The target was the protein with UniProt accession Q58428, or possibly one domain of it.

Target sequence: SGGKDINYIEVNYEIKKGSLFPPGFVDCNENISYNDEVVLIKDDTFLGIGRALMSGFEMKKAKHGALVNIRNVKS

Its binding site consisted mostly of loops. The stretch from Lys63 through His64 and Gly65 to Ala66 formed the core, joined by Ser19, Phe21, Tyr34, Leu53 and Met54 in loops, Glu58 in a helix and Asn69 in a strand. The binder was an antibody Fv, numbered here sequentially along each chain.

Starting design: VH: QITLKESGPTLVKPTQTLTLTCSFSGFSLTTSGMGVGWIRQPPGKALEWLALIDYGDYKDHTTSLKTRLTISKDTSKNQVVLTMTNMDPVDTATYYCAREYVDYYSNQLYFDYWGQGTTVTVSS VL: ELVLTQPPSVSAAPGQKVTISCSGSMSNIENQYVSWYQQLPGTAPKLLIYDNNKRPSGIPDRFSGSKSGTSATLGITGLQTGDEADYYCGTMDSYRRGYVFGGGTELTVL

The predicted pose of the binder on its target:
């Protein structure tokens, strides 16, 4: 996609390094692709960065399996 | 006591559709976190996951066979049905159904109780 | 081609210990919970380890599991002839959108 697309993932909790699973997921940019760098947000606040483990389209449908490998968390 | 049992034809011809039924007891697909999956094992080979269906009617299928597989449930009868179209001799295998458990908070997924399996041969 | 790689076979004498490795990737072992299954000759698989390192009721503590990075390991101590079986690792794979099993490891107790 173009350079205007923000690879955001909205979550419902304060994250830690590790994995984002479906219960913590709220919404995302559908155009995210596997292994893309993503930004994790909550209530419009930047929380950290990670790597996508599936497409954004699949994240919105997934019930099982990790969605994001969370690499860095804002301190 | 949790049990699962597979039933269906043991011999099918190439191009035919296979329909297998998993009848289970000791748990219900109305219970949160419960599901049933299907796994097959060709003679002398490794386990291969095929599909799953859970209490909320969420379904998933192995990508390579997605267009050939259909999974459904009848919660009132404690049954799950797998249908596989266009059978081929390479699909000869033992087919197992197994209870899937998913812990909501930890997102754990594993198959904790298995049926005995039913062997299906695909031959002319 | 297998998503999760296990050695095809391992062997050891009664009373000894063995480890069985399971190698995967970021989309599976690294970010998912790993389970291990035991399949005795002529029988259906049985859950042996879940959540990387936990044992279901009835599984003796000489069976253990661990995970580091993209690899998981099943450990079996105090080997008995009744442990002769095939052992499979399994986990979700987010990239493939489904569950995957390793190729299996045949354990022989000599």
């Amino acid at each position: 996609s173009g350079g205007k697309d923000i690879n955001y993932i909205e979550v419902n909790y304060e994250i830690k390094k590790g994995s984002l699973f479906p219960p913590g997921f709220v919404d995302c940019n559908e155009n995210i692709s596997y292994n893309d760098e993503v930004v994790l947000i909550k209530d419009d606040t930047f929380l950290g960065i990670g790597r996508a483990l599936m497409s954004g389209f699949e994240m919105k449908k997934a019930k099982h399996g990790a969605l994001v490998n969370i690499r860095n968390v804002k301190s | 006591q949790i049990t699962l049992k597979e039933s269906g034809p043991t011999l099918v011809k190439p191009t035919q559709t296979l329909t297998l039924t998993c009848s289970f007891s000791g748990f219900s697909l109305t219970t949160s976190g419960m599901g049933v999956g299907w796994i097959r094992q060709p003679p002398g080979k490794a386990l291969e996951w095929l599909a799953l269906i859970d209490y909320g009617d969420y379904k998933d299928h192995t990508t390579s066979l997605k267009t050939r597989l259909t999974i459904s449930k009848d919660t009132s009868k404690n049954q799950v049905v797998l249908t596989m179209t266009n059978m081929d001799p390479v699909d000869t295998a033992t087919y197992y159904c197994a209870r899937e458990y998913v812990d909501y908070y930890s997102n754990q997924l594993y198959f904790d109780y298995w049926g005995q399996g039913t062997t299906v041969t695909v031959s002319s | 081609e297998l998503v999760l790689t296990q050695p095809p076979s391992v062997s050891a004498a009664p009373g000894q210990k063995v480890t069985i490795s399971c190698s995967g990737s970021m989309s599976n072992i690294e970010n998912q919970y790993v389970s291990w299954y035991q399949q005795l000759p002529g029988t259906a698989p049985k859950l042996l380890i879940y959540d990387n390192n936990k044992r279901p009721s009835g599984i003796p503590d000489r069976f253990s599991g661990s995970k580091s990075g993209t690899s998981a390991t099943l450990g079996i101590t105090g080997l008995q002839t009744g442990d002769e079986a095939d052992y499979y690792c399994g986990t979700m794979d987010s990239y493939r959108r489904g569950y995957v099993f390793g190729g299996g490891t045949e354990l022989t107790v000599l």

Initially, the heavy chain met target Phe21, Lys63 and His64, while the light chain shared His64 and covered the rest of the site. All structures and binding effects below were computed rather than measured, and may be mistaken.

## Trial 1: light-chain M92Y

At a glance, light-chain M92Y seemed neutral for predicted binding. In CDR-L3, tyrosine lay against target His64 and Gly65 as methionine had, suggesting room for a ring. Heavy-chain Asn107 gained contact with target Pro22, while light-chain Asn31 lost its backbone hydrogen bond to target Ser19. The starting sequence remained the working design.

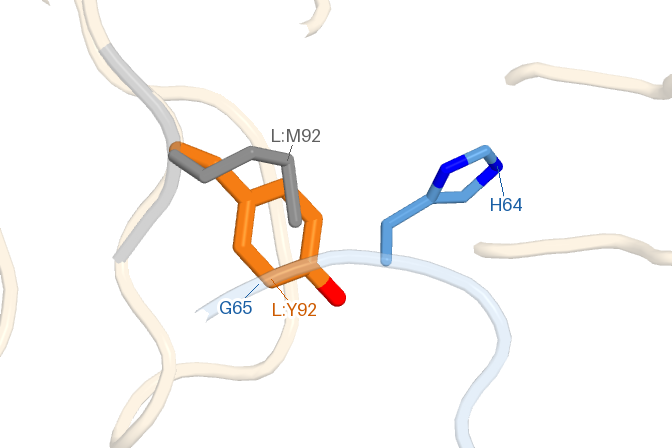
Light-chain M92Y beside target His64 and Gly65, with the old side chain gray, the new one orange and target residues blue. Throughout, dashed lines are the polar contacts of just the one model drawn; the text follows the consensus of the predictions, so the two can differ.

## Trial 2: heavy-chain N107H and light-chain R97E

With heavy-chain N107H and light-chain R97E together, the predicted interaction was severely undermined, and neither was kept. Asn107 in CDR-H3 had touched target Phe21. Arg97 in CDR-L3 had rested against target Met54, formed a salt bridge with Glu58 and hydrogen-bonded to the His64 backbone. The variant could not be placed reliably. Glutamate might repel target Glu58, but the two changes were not tested separately.

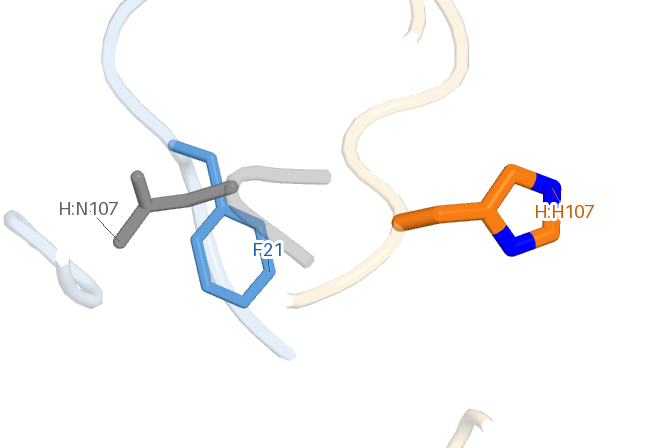
Heavy-chain N107H with target Phe21, the old binder overlaid on the new pose.

## Trial 3: light-chain M92T

The light-chain M92T variant was predicted to bind far more weakly than the working design and was dropped. No dependable model of the complex emerged. Threonine is short, polar and branched near the backbone, so it probably could not cover target His64 and Gly65 as methionine had.

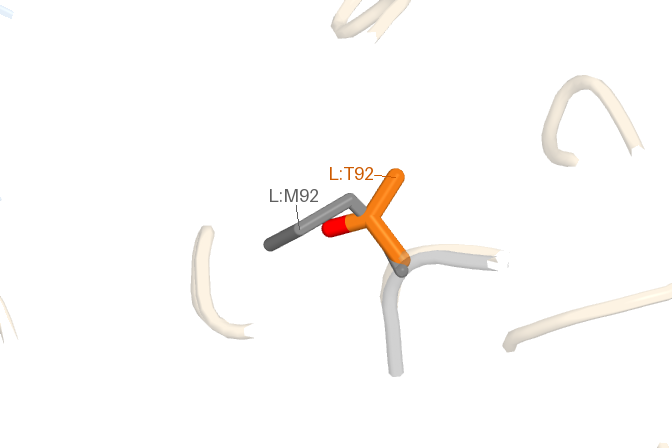
Light-chain M92T, the old binder overlaid on the new pose, with no target residue near enough to draw.

## Trial 4: heavy-chain N107L

The verdict on heavy-chain N107L was that it hardly mattered for predicted binding. Where asparagine had touched target Phe21, leucine met Pro23 and hydrogen-bonded through its backbone to target His64. Heavy-chain Asp54 also settled against target Lys63. The old and new contacts were apparently of similar value, and Asn107 stayed.

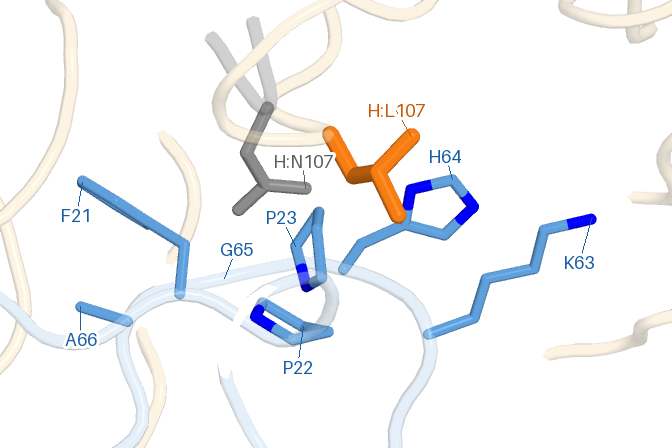
Heavy-chain N107L among target Phe21 to Pro23 and Lys63 to Ala66.

## Trial 5: heavy-chain N107H and light-chain R97W

In brief, heavy-chain N107H with light-chain R97W seemed to hurt predicted binding badly, and both were discarded. The binder's placement was too uncertain to show new contacts. Tryptophan could not have reproduced arginine's salt bridge to target Glu58, but histidine might also have disturbed CDR-H3 near target Phe21. Both double variants contained N107H, so the cause stayed unresolved.

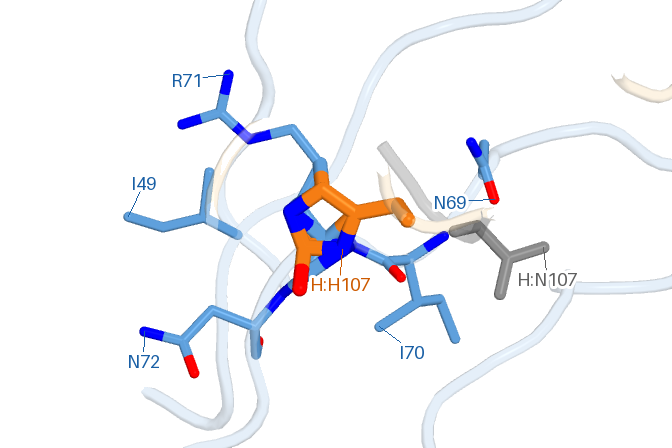
Heavy-chain N107H with target Ile49 and Asn69 to Asn72, the old binder overlaid on the new pose.

## Trial 6: light-chain M92W

Due to light-chain M92W, the modelled interaction was reinforced, and the change entered the working design. Tryptophan contacted the same target residues as methionine, His64 and Gly65. Its broad, rigid ring plausibly covered them better, since glycine leaves the backbone accessible. The gain came even though light-chain Arg97 now lay near the like charge of target Lys61.

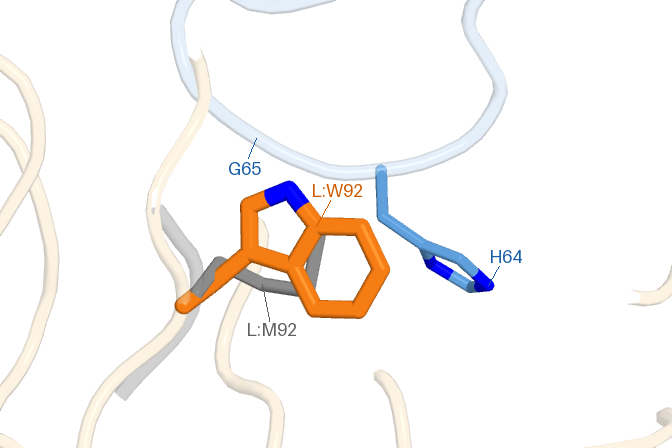
Light-chain M92W beside target His64 and Gly65.

## Trial 7: heavy-chain V102L

The heavy-chain V102L variant was about level with the working design in predicted binding and was not adopted. Leucine kept valine's contact from CDR-H3 to target His64. Heavy-chain Tyr105 gained packing against target Pro23, as did light-chain Arg97 against target Glu58. However, heavy-chain Asp54 lost its salt bridge to target Lys63, and light-chain Gln32 and Trp92 left target Gly65. These shifts may have cancelled out.

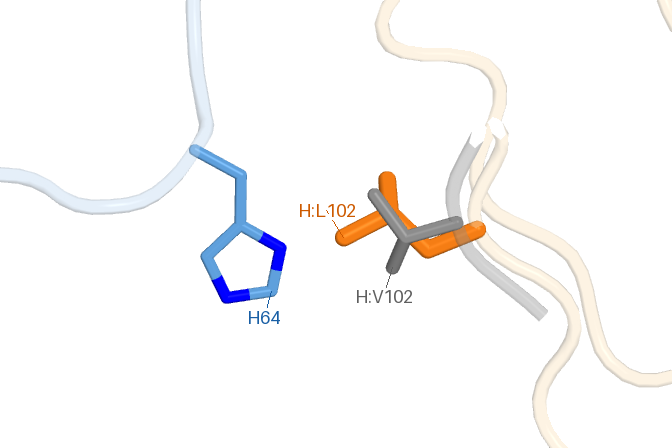
Heavy-chain V102L beside target His64.

## Trial 8: heavy-chain V102Q

The assessment of heavy-chain V102Q was that it greatly harmed predicted binding, so it was set aside. Valine had offered target His64 a compact hydrocarbon surface, whereas the glutamine variant gave no trustworthy arrangement. Burying a polar amide without suitable hydrogen-bond partners could account for the loss.

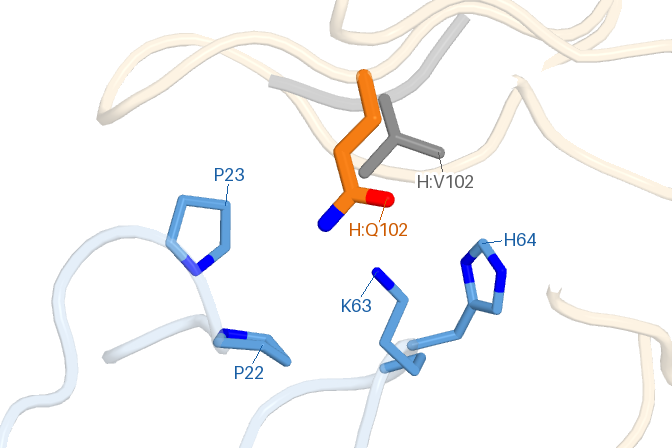
Heavy-chain V102Q with target Pro22, Pro23, Lys63 and His64, the old binder overlaid on the new pose.

## Trial 9: heavy-chain V102I

On a quick reading, heavy-chain V102I seemed to help predicted binding slightly, and it was carried forward. Isoleucine still leaned on target His64, and heavy-chain Tyr105 reached target Pro23. Heavy-chain Asp54 lost its salt bridge to target Lys63, and light-chain Gln32 its contact with target Gly65. Leucine had caused similar shifts, so isoleucine's small edge may have come from adding bulk while keeping valine's branching.

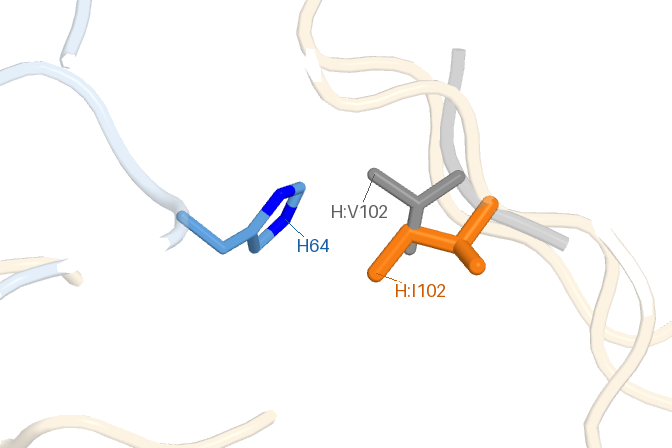
Heavy-chain V102I beside target His64.

## Trial 10: light-chain W92P

Owing to light-chain W92P, the computed interaction was greatly weakened, and Trp92 stayed. Tryptophan had rested on target His64, but proline made no consistent target contact and may have distorted CDR-L3. Light-chain Gln32 lost its hydrogen bond to the target Ala66 backbone, and light-chain Met26 left target Asn35. A new hydrogen bond from heavy-chain Tyr58 to target His64 and contact between light-chain Ser94 and target Leu53 did not compensate.

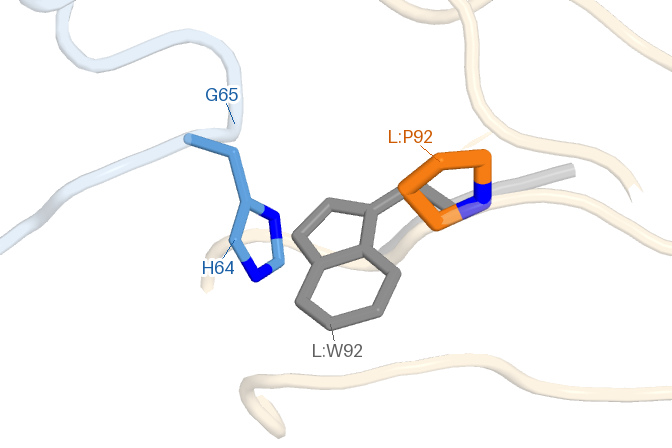
Light-chain W92P beside target His64 and Gly65.

## Trial 11: light-chain W92K

The light-chain W92K variant was a much weaker predicted binder than the working design and was rejected. Its contacts could not be assigned with confidence. Lysine is long, as methionine is, so reach alone seemed insufficient. Its charge was probably unwelcome where tryptophan had covered target His64.

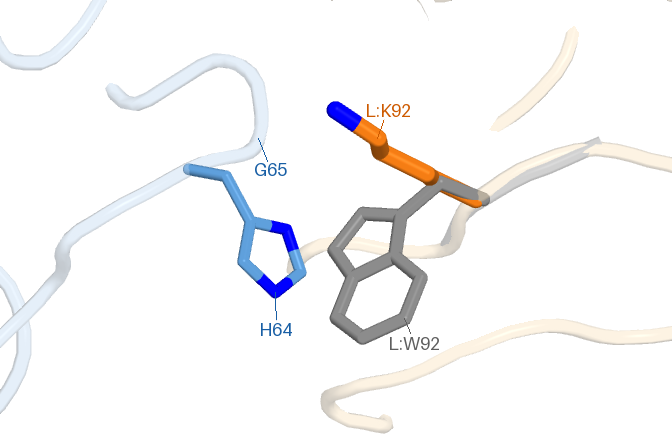
Light-chain W92K beside target His64 and Gly65.

## Trial 12: light-chain W92T

The verdict on light-chain W92T was a large loss of predicted binding, leaving the working design unchanged. As in trial 3, threonine yielded no reliable complex. The same result in a second background supported the inference that target His64 needed a large packing partner here.

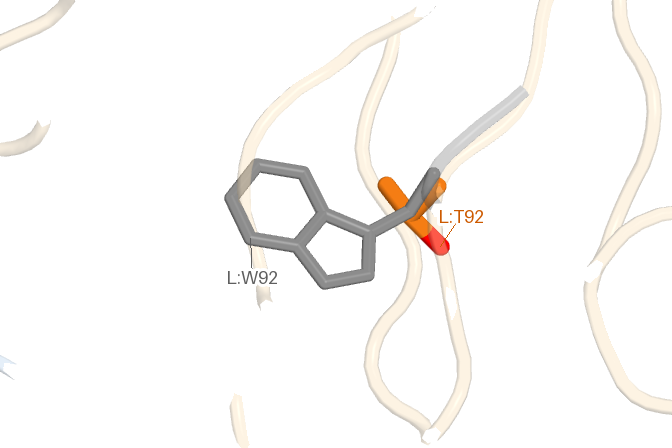
Light-chain W92T, the old binder overlaid on the new pose, with no target residue near enough to draw.

## Trial 13: light-chain Q32N

In short, light-chain Q32N seemed to help predicted binding, and it joined the working design. In CDR-L1, asparagine kept glutamine's hydrogen bond to the target Ala66 backbone and restored contact with Gly65. The shorter amide may have let the loops sit closer together.

Heavy-chain Asp54 regained its salt bridge to target Lys63, heavy-chain Glu100 hydrogen-bonded to target His64, and heavy-chain Ser106 replaced its neighbor Asn107 against target Phe21. Heavy-chain Tyr105 left target Pro23, and light-chain Met26 left target Asn35.

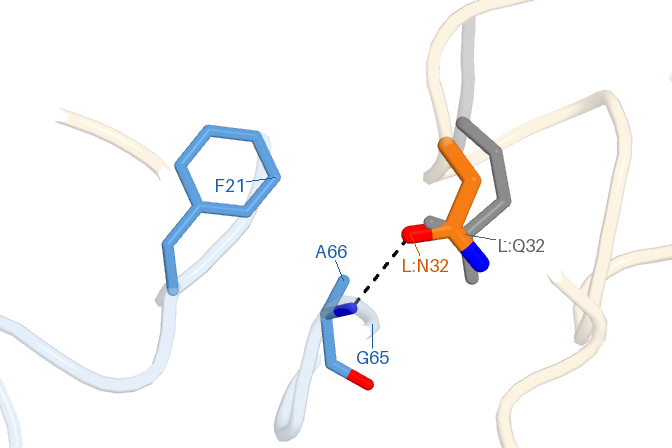
Light-chain Q32N with target Phe21, Gly65 and Ala66.

## Trial 14: heavy-chain D54E

Through heavy-chain D54E, the predicted interaction was slightly reinforced, and the change was kept. In CDR-H2, glutamate preserved aspartate's salt bridge to target Lys63 and added both packing and a hydrogen bond with His64. The extra methylene probably let one acidic side chain reach both residues.

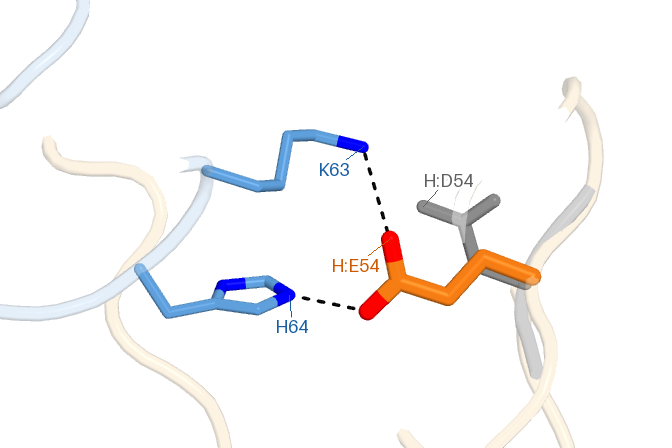
Heavy-chain D54E beside target Lys63 and His64.

## The resulting design

The best design combined light-chain M92W and Q32N with heavy-chain V102I and D54E. It was predicted to bind far better than the starting design, and its interface was modelled with confidence.

Final sequence: VH: QITLKESGPTLVKPTQTLTLTCSFSGFSLTTSGMGVGWIRQPPGKALEWLALIEYGDYKDHTTSLKTRLTISKDTSKNQVVLTMTNMDPVDTATYYCAREYIDYYSNQLYFDYWGQGTTVTVSS VL: ELVLTQPPSVSAAPGQKVTISCSGSMSNIENNYVSWYQQLPGTAPKLLIYDNNKRPSGIPDRFSGSKSGTSATLGITGLQTGDEADYYCGTWDSYRRGYVFGGGTELTVL

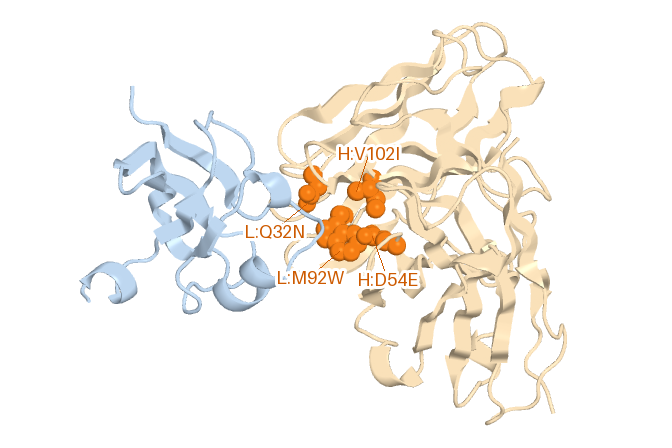
The whole final complex, with the target pale blue, the binder pale orange and side chains that differ from the start as orange spheres.

The predictions favored surrounding the target loop from Lys63 to Ala66, especially His64. Light-chain position 92 called for a large, uncharged side chain. Tryptophan did best and, in the final model, also hydrogen-bonded to the target His64 backbone, while methionine and tyrosine came next. Heavy-chain position 102 suited an aliphatic residue, with isoleucine narrowly ahead. Among polar contacts, length appeared to matter: asparagine beat glutamine at light-chain 32, facing target Gly65 and Ala66, and glutamate edged out aspartate at heavy-chain 54, facing target Lys63 and His64.

The predictions argued against threonine, proline or lysine at light-chain 92 and glutamine at heavy-chain 102. Heavy-chain 107 tolerated leucine, but histidine there fared very poorly alongside either glutamate or tryptophan at light-chain 97. Keeping light-chain Arg97 for its salt bridge to target Glu58 was therefore the cautious choice, although its own contribution was never isolated.